Student: The target is a bacterial polymerase beta nucleotidyltransferase domain-containing protein, possibly just one domain of it: MTTEQQIVATFLPFAPEKIILFGSQAHGGNDEFSDIDLIIVYKTEKRFMDRLRDLYMAWNFSKAVDILAYTPDEFNMMIRENPFIQDAVANGKTLYARPH

The starting binder is a nanobody: QVQLQESGGGLVQAGGSLRLSCAASGSTISDNIVGWYRQAPGKEREFVATIVDEGNTNYADSVKGRFTISRDNAKNTVYLQMNSLKPEDTAVYYCAVLGPSEDEDVLFYDYWGQGTQVTVSS

The two are predicted to dock like this:
Amino acid sequence: MTTEQQIVATFLPFAPEKIILFGSQAHGGNDEFSDIDLIIVYKTEKRFMDRLRDLYMAWNFSKAVDILAYTPDEFNMMIRENPFIQDAVANGKTLYARPH
Amino acid sequence: QVQLQESGGGLVQAGGSLRLSCAASGSTISDNIVGWYRQAPGKEREFVATIVDEGNTNYADSVKGRFTISRDNAKNTVYLQMNSLKPEDTAVYYCAVLGPSEDEDVLFYDYWGQGTQVTVSS
């Protein structure tokens, strides 16, 4: 099972709509010691920091991770308005998307 | 493209048991991540269980100790054994398999079945 499949399996319990790998791990210019950078999009009523707590608690890999957790509405706004997120998505790799 | 068919749902009294089956056709799912989800009327679809491989399963807190996910690769089928059922378990149950996407921009999609109704009476 690939690392990408393992990442997706880790977060499937949150019923995500999308998981995006970005940063050096997405570009193939990374080494084994680079952080894993993820955007996780899922419906939730929790505040941003409470989302991060839940997602980091699910993370069980030795590699360091940086997580951005958005609701679908927030993510759609960030793609339109935030240059950092625009760049991350444009140069990232979508690991998982719900077909609906 | 893989097609999934759930079966084994029905009406059962509280405390009873059911075994749901998710049979796959069109593709082998033996190496795939498979999950069970459920949706009660007026509620969001919620996670129930996943199986990655024999030793790698995950459960929602609400079903831990009562439900068991398993796989029979020879039959290309995943099961959900549901014991000690409660009225709160009433929902349509769906299986989903994580598979390669046909979209070049996406690695994995979920492929969903049509669902099977489970009704638990008090």
């Amino acid at each position: 099972m690939t690392t990408e499949q393992q990442i997706v399996a880790t977060f499937l319990p949150f019923a995500p709509e999308k998981i995006i790998l970005f940063g050096s791990q997405a570009h193939g210019g990374n080494d084994e010691f680079s952080d894993i950078d993820l955007i996780i999009v899922y419906k939730t009523e929790k505040r941003f920091m409470d989302r991060l707590r839940d997602l980091y608690m699910a993370w069980n890999f030795s590699k360091a991770v940086d997580i951005l957790a958005y609701t679908p509405d927030e993510f759609n706004m960030m793609i339109r308005e935030n240059p950092f997120i625009q760049d991350a998505v444009a140069n990232g790799k979508t690991l998982y998307a719900r077909p609906h | 493209q893989v097609q999934l068919q759930e079966s084994g749902g029905g009406l059962v009294q509280a405390g009873g048991s059911l075994r749901l089956s998710c049979a796959a056709s069109g593709s082998t799912i033996s190496d795939n991540i498979v999950g069970w989800y459920r949706q009660a009327p007026g509620k969001e679809r919620e996670f129930v269980a996943t199986i990655v491989d024999e030793g790698n399963t995950n459960y929602a807190d609400s079903v831990k100790g009562r439900f068991t996910i398993s796989r029979d690769n020879a039959k290309n089928t995943v099961y959900l054994q549901m014991n000690s059922l409660k009225p709160e378990d009433t929902a349509v149950y769906y299986c989903a398999v994580l598979g390669p996407s046909e979209d070049e921009d996406v690695l994995f999609y979920d492929y969903w079945g049509q669902g099977t109704q489970v009704t638990v009476s008090s």

How does it sit on the target?

Tutor: Numbering sequentially along each chain, CDR3 residues V106 to D110 lie along the target strand K93 to A97, with L107 and F108 making backbone hydrogen bonds to it. Binder I33, F47, V52 and L98 meet the target's N-terminal stretch and helix, from M1 to P13, and binder E44 forms a salt bridge with target K43. All structures here, and all verdicts on whether an edit strengthens, weakens or maintains binding, are computed rather than measured.

Student: Take that design as the reference, to be replaced whenever an edit improves on it. In CDR2, V52 rests against target M1. What does V52I do?

Tutor: It is predicted to be neutral, so the reference stays. Isoleucine keeps M1 and reaches target A9, and binder Y109 picks up target P99, but these additions apparently count for little.

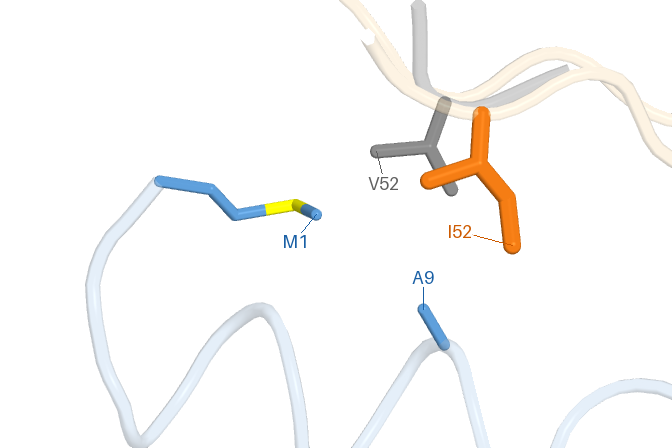
Binder edit V52I beside target M1 and A9, with the old side chain gray, the new one orange and target residues blue. These views use one predicted model apiece and draw its polar contacts as dashes; the text counts only contacts that most of the models share.

Student: In CDR3, V106 lies against target T94, Y96 and A97. What about V106A?

Tutor: This design is predicted to be deleterious. Alanine retains T94 and Y96 but loses A97. The smaller side chain probably covers the strand less well, despite new contacts from binder N58 and Y109 to target P13 and P99.

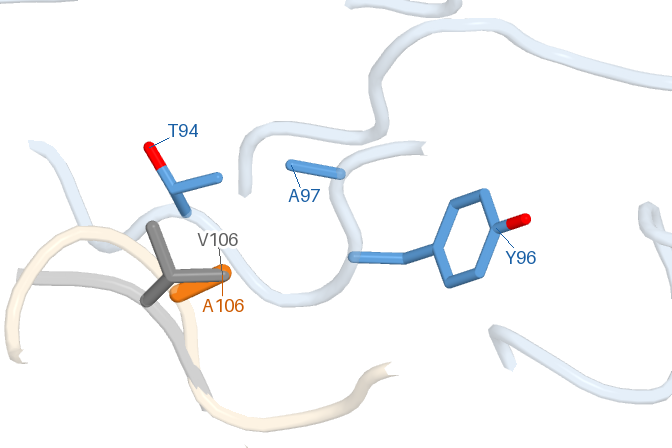
Binder edit V106A with target T94, Y96 and A97.

Student: Its neighbor D105 only grazes target T94. How does D105Y fare?

Tutor: The prediction is deleterious. Tyrosine also just grazes T94, so the contacts do not explain the decline.

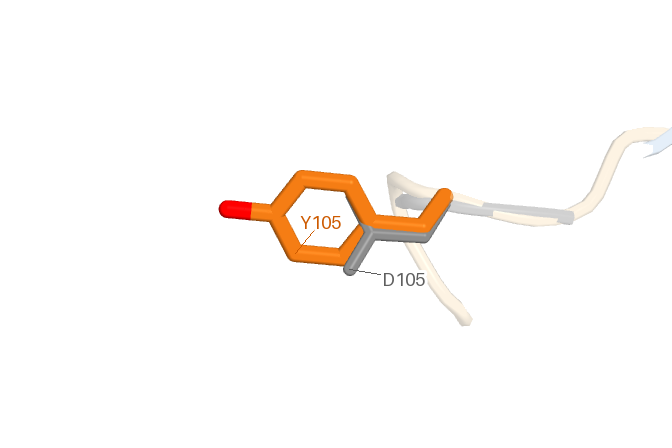
Binder edit D105Y, with no target residue near enough to draw.

Student: Binder F108 contacts target E4, Q5 and L95, and its backbone hydrogen-bonds to L95 and A97. What happens with F108I?

Tutor: It is predicted to be strongly deleterious. Isoleucine keeps both backbone bonds, along with E4 and Q5, but trades packing against L95 for target V8. Binder F47, T50 and L98 also gain contact with target L12. The flat ring probably fills the space between helix and strand in a way a branched side chain cannot.

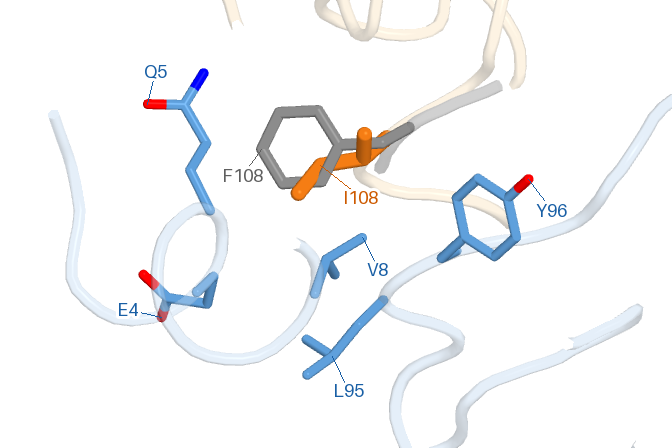
Binder edit F108I among target E4, Q5, V8, L95 and Y96.

Student: Binder L107 touches target E4, K93 and L95, with a backbone bond to T94. And L107N?

Tutor: That edit is predicted to be deleterious. Asparagine hydrogen-bonds to E4 and keeps the other contacts. A polar bond that competes with water may be a poor exchange for leucine's nonpolar surface.

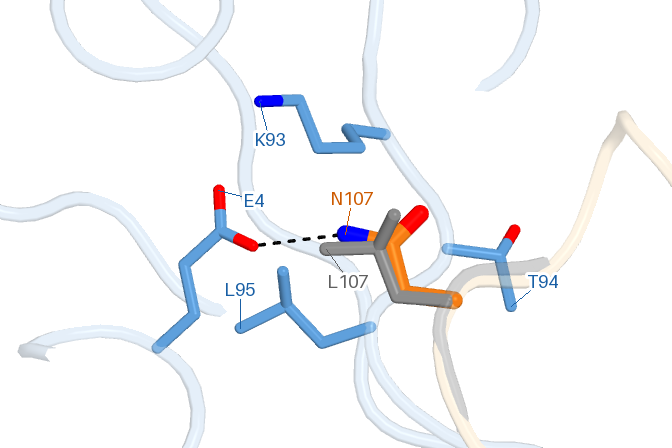
Binder edit L107N with target E4, K93, T94 and L95.

Student: Back at binder V106, over target T94, Y96 and A97, what does V106L give?

Tutor: A strongly deleterious prediction, and the binder can no longer be placed with confidence. Taken with alanine, this suggests a need for valine's particular size, or for its beta-branching, which favors an extended backbone.

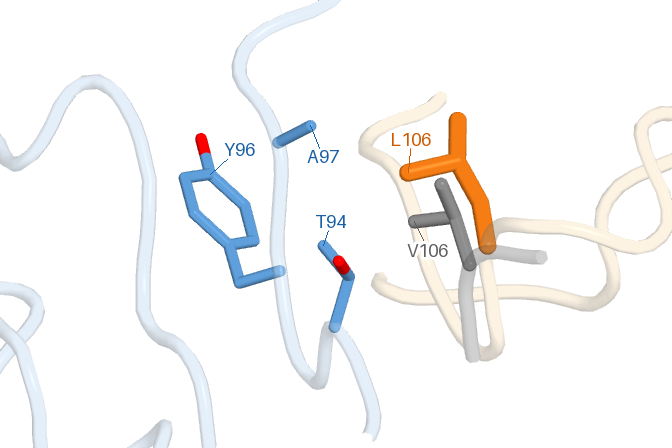
Binder edit V106L with target T94, Y96 and A97.

Student: In CDR2, N58 only brushes target P13. How about N58H?

Tutor: It is predicted to be neutral. Histidine makes no consistent contact with the target, and there is probably little here to lose.

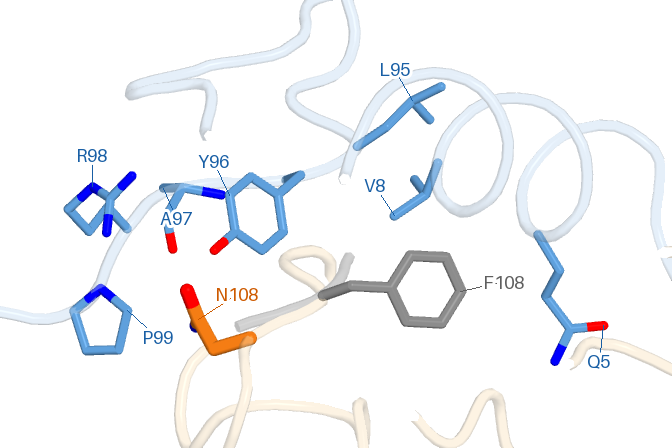
Binder position 108 in the F108N edit, with target Q5, V8 and L95 to P99.

Student: Before going further from that CDR2 edit, what of F108N, the design that precedes it? It replaces the binder ring lying against target E4, Q5 and L95.

Tutor: F108N is predicted to be strongly deleterious, with no reliable placement of the binder. A small polar amide presumably cannot replace the ring's broad nonpolar face. Neither F108N nor N58H is carried forward.

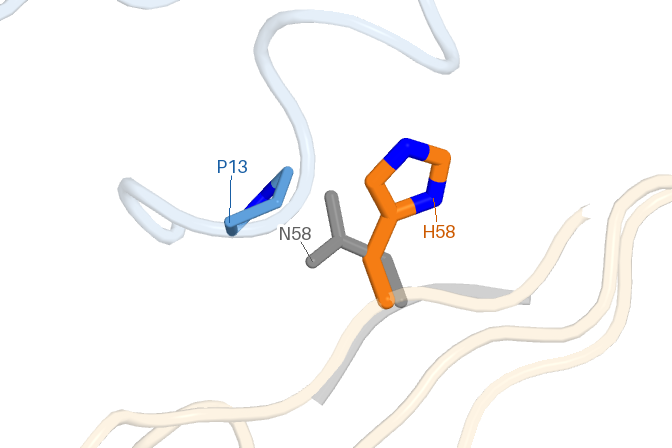
Binder edit N58H near target P13.

Student: Also in CDR2, T50 lightly touches target L12. What does T50W do?

Tutor: The design is predicted to be deleterious. Tryptophan hydrogen-bonds to the backbone of target A9 and leans on P13, while binder Y109 gains target P99. Those gains do not explain the result, though the large ring may be awkward to accommodate beside the helix.

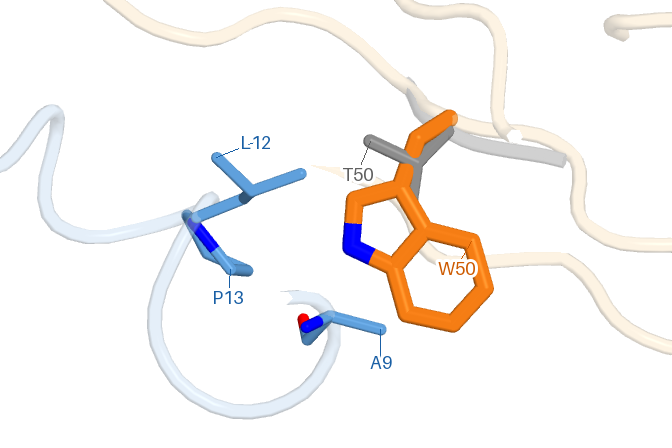
Binder edit T50W with target A9, L12 and P13.

Student: In CDR1, I33 sits against target M1 and A9. What about I33V?

Tutor: It is predicted to be beneficial, and this design becomes the reference. Valine keeps both contacts, while binder T50 now settles against target L12, and binder N58 against P13. Trimming one carbon may let the neighboring surface approach the helix more closely.

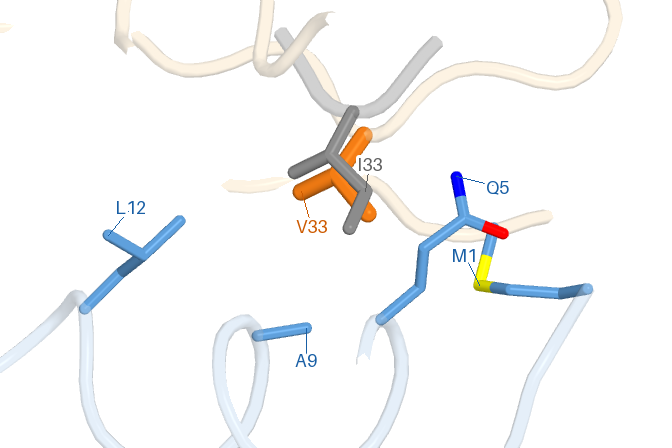
Binder edit I33V with target M1, Q5, A9 and L12.

Student: Binder D110 touches target Y96 and hydrogen-bonds to it. How does D110Y compare with the new reference?

Tutor: It is predicted to be deleterious. Tyrosine contacts target L12 and Y96, but the hydrogen bond goes, as do the contacts that binder T50 and N58 have just gained. Its bulk may push the helix away from CDR2.

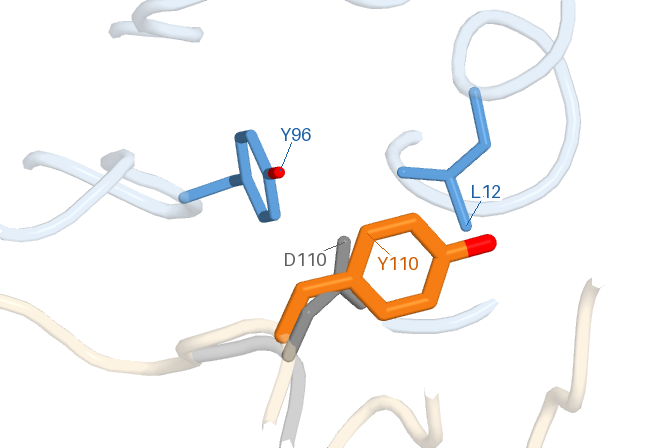
Binder edit D110Y with target L12 and Y96.

Student: Binder D105 still only skims target T94. And D105E?

Tutor: Neutral is the prediction, so the reference holds. Glutamate keeps the negative charge and the same marginal contact, which probably explains why so little changes.

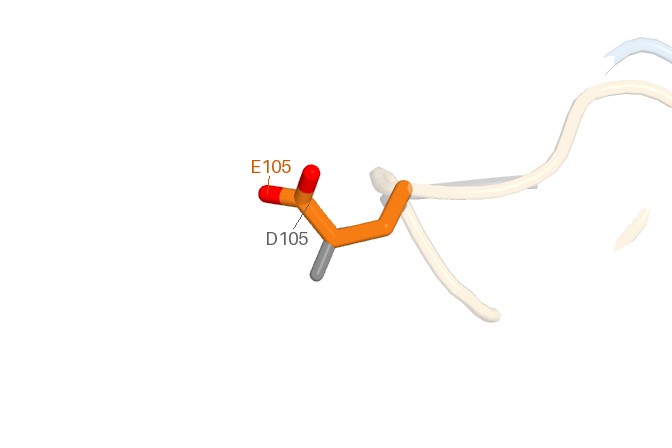
Binder edit D105E, with no target residue close enough to show.

Student: In this reference, binder F108 rests on target E4 and Q5, with backbone bonds to L95 and A97. What does F108P do?

Tutor: This edit is predicted to be strongly deleterious, and no trustworthy bound arrangement emerges. Proline lacks both the aromatic ring and a backbone NH, so it likely disrupts packing and strand pairing together.

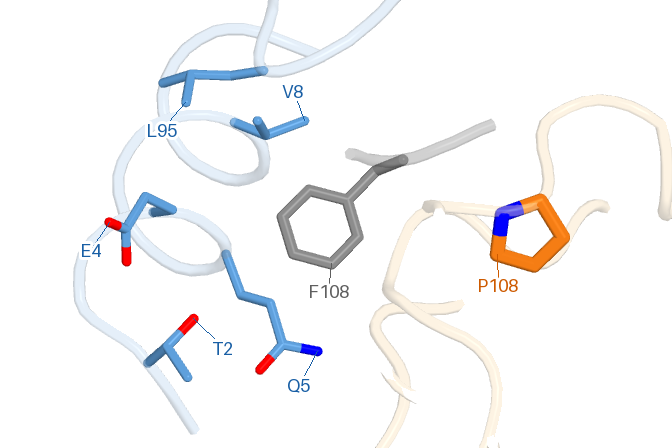
Binder edit F108P laid onto the earlier design's pose, with target T2, E4, Q5, V8 and L95.

Student: Binder Y109 now lies against target A97 and P99. What happens with Y109D?

Tutor: The edit is predicted to be beneficial, making I33V+Y109D the reference. Aspartate hardly reaches either residue, and binder F108 loses its backbone bond to A97, while binder V33 gains target Q5. The contacts offer no clear explanation. A negative charge might suit nearby target R98, but no such salt bridge is seen.

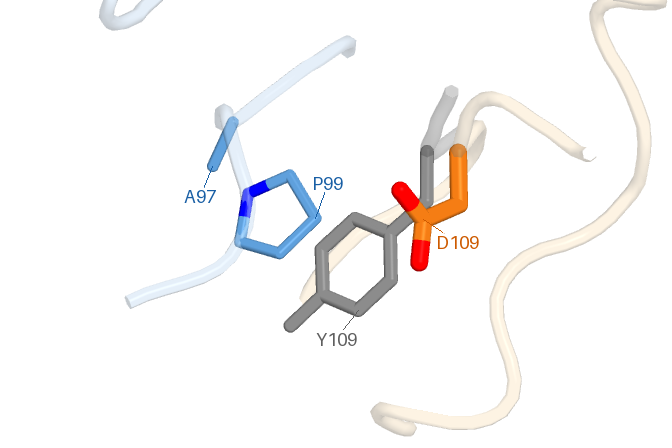
Binder edit Y109D with target A97 and P99.

Student: Binder N58 now rests on target P13. How about N58L?

Tutor: It is predicted to be neutral and is not kept. Leucine rests on P13 as well. With histidine also tolerated, this position seems fairly indifferent to side-chain chemistry.

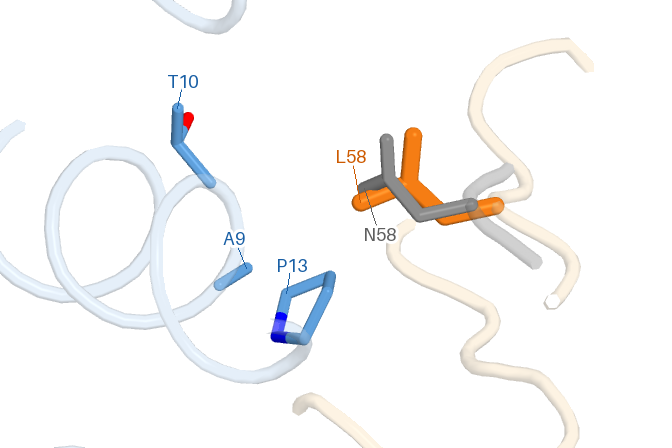
Binder edit N58L with target A9, T10 and P13.

Student: Binder D110 still has its contact and hydrogen bond with target Y96. What does D110L give?

Tutor: This design is predicted to be beneficial and becomes the reference. Leucine gives up the hydrogen bond and packs against both target L12 and Y96. Tyrosine reaches the same pair, so leucine's smaller, wholly nonpolar shape probably fits better, although the two are compared with different residues at binder position 109.

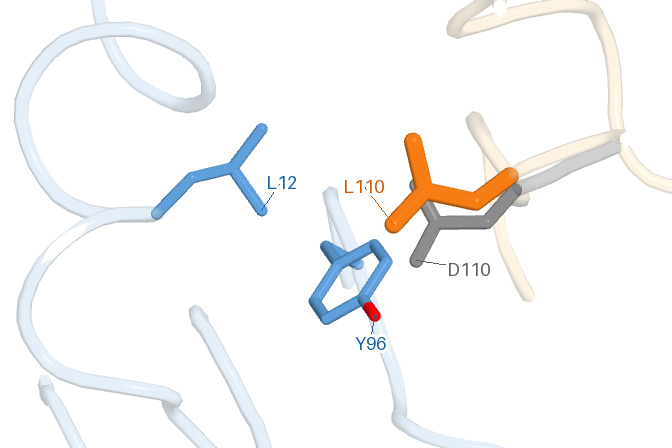
Binder edit D110L with target L12 and Y96.

Student: Which design comes out best overall?

Tutor: I33V+Y109D+D110L, which is predicted to be strongly beneficial relative to the start. Its sequence is: QVQLQESGGGLVQAGGSLRLSCAASGSTISDNVVGWYRQAPGKEREFVATIVDEGNTNYADSVKGRFTISRDNAKNTVYLQMNSLKPEDTAVYYCAVLGPSEDEDVLFDLYWGQGTQVTVSS

Its interface is modelled with confidence. CDR3 still pairs with the target strand, and the backbone of binder D31 hydrogen-bonds to target Q5. The starting salt bridge to target K43 no longer appears.

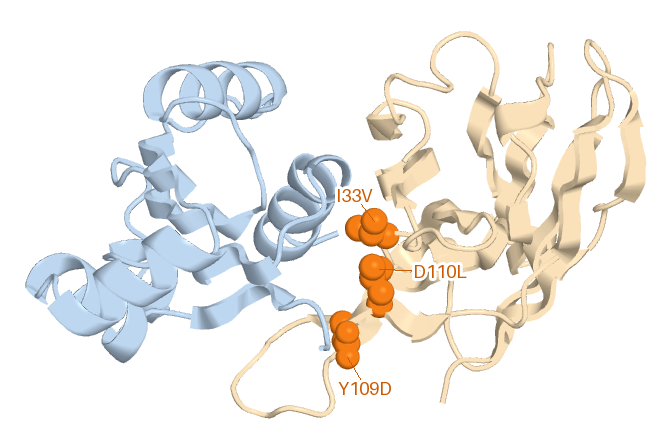
The whole final complex, with the target pale blue, the binder pale orange and the side chains of I33V+Y109D+D110L as orange spheres.

Student: So what does this target want from a binder?

Tutor: The predictions favor a CDR3 that pairs its backbone with target T94 and L95 and covers the strand and adjoining helix with well-fitted nonpolar side chains. On the binder, that means valine at 106, leucine at 107 and especially phenylalanine at 108, supported by L98 against target V8 and Y96. They also favor leucine at binder 110 to span target L12 and Y96, a compact valine at binder 33 against the helix, and aspartate over tyrosine at 109, for unclear reasons.

Binder positions 52 and 58 tolerate the edits tried, and 105 accepts either acidic residue. The predictions disfavor replacing the ring at 108, shrinking or enlarging 106, putting a polar amide at 107, and adding large aromatics at 50, 105 or 110, even where they bring new contacts.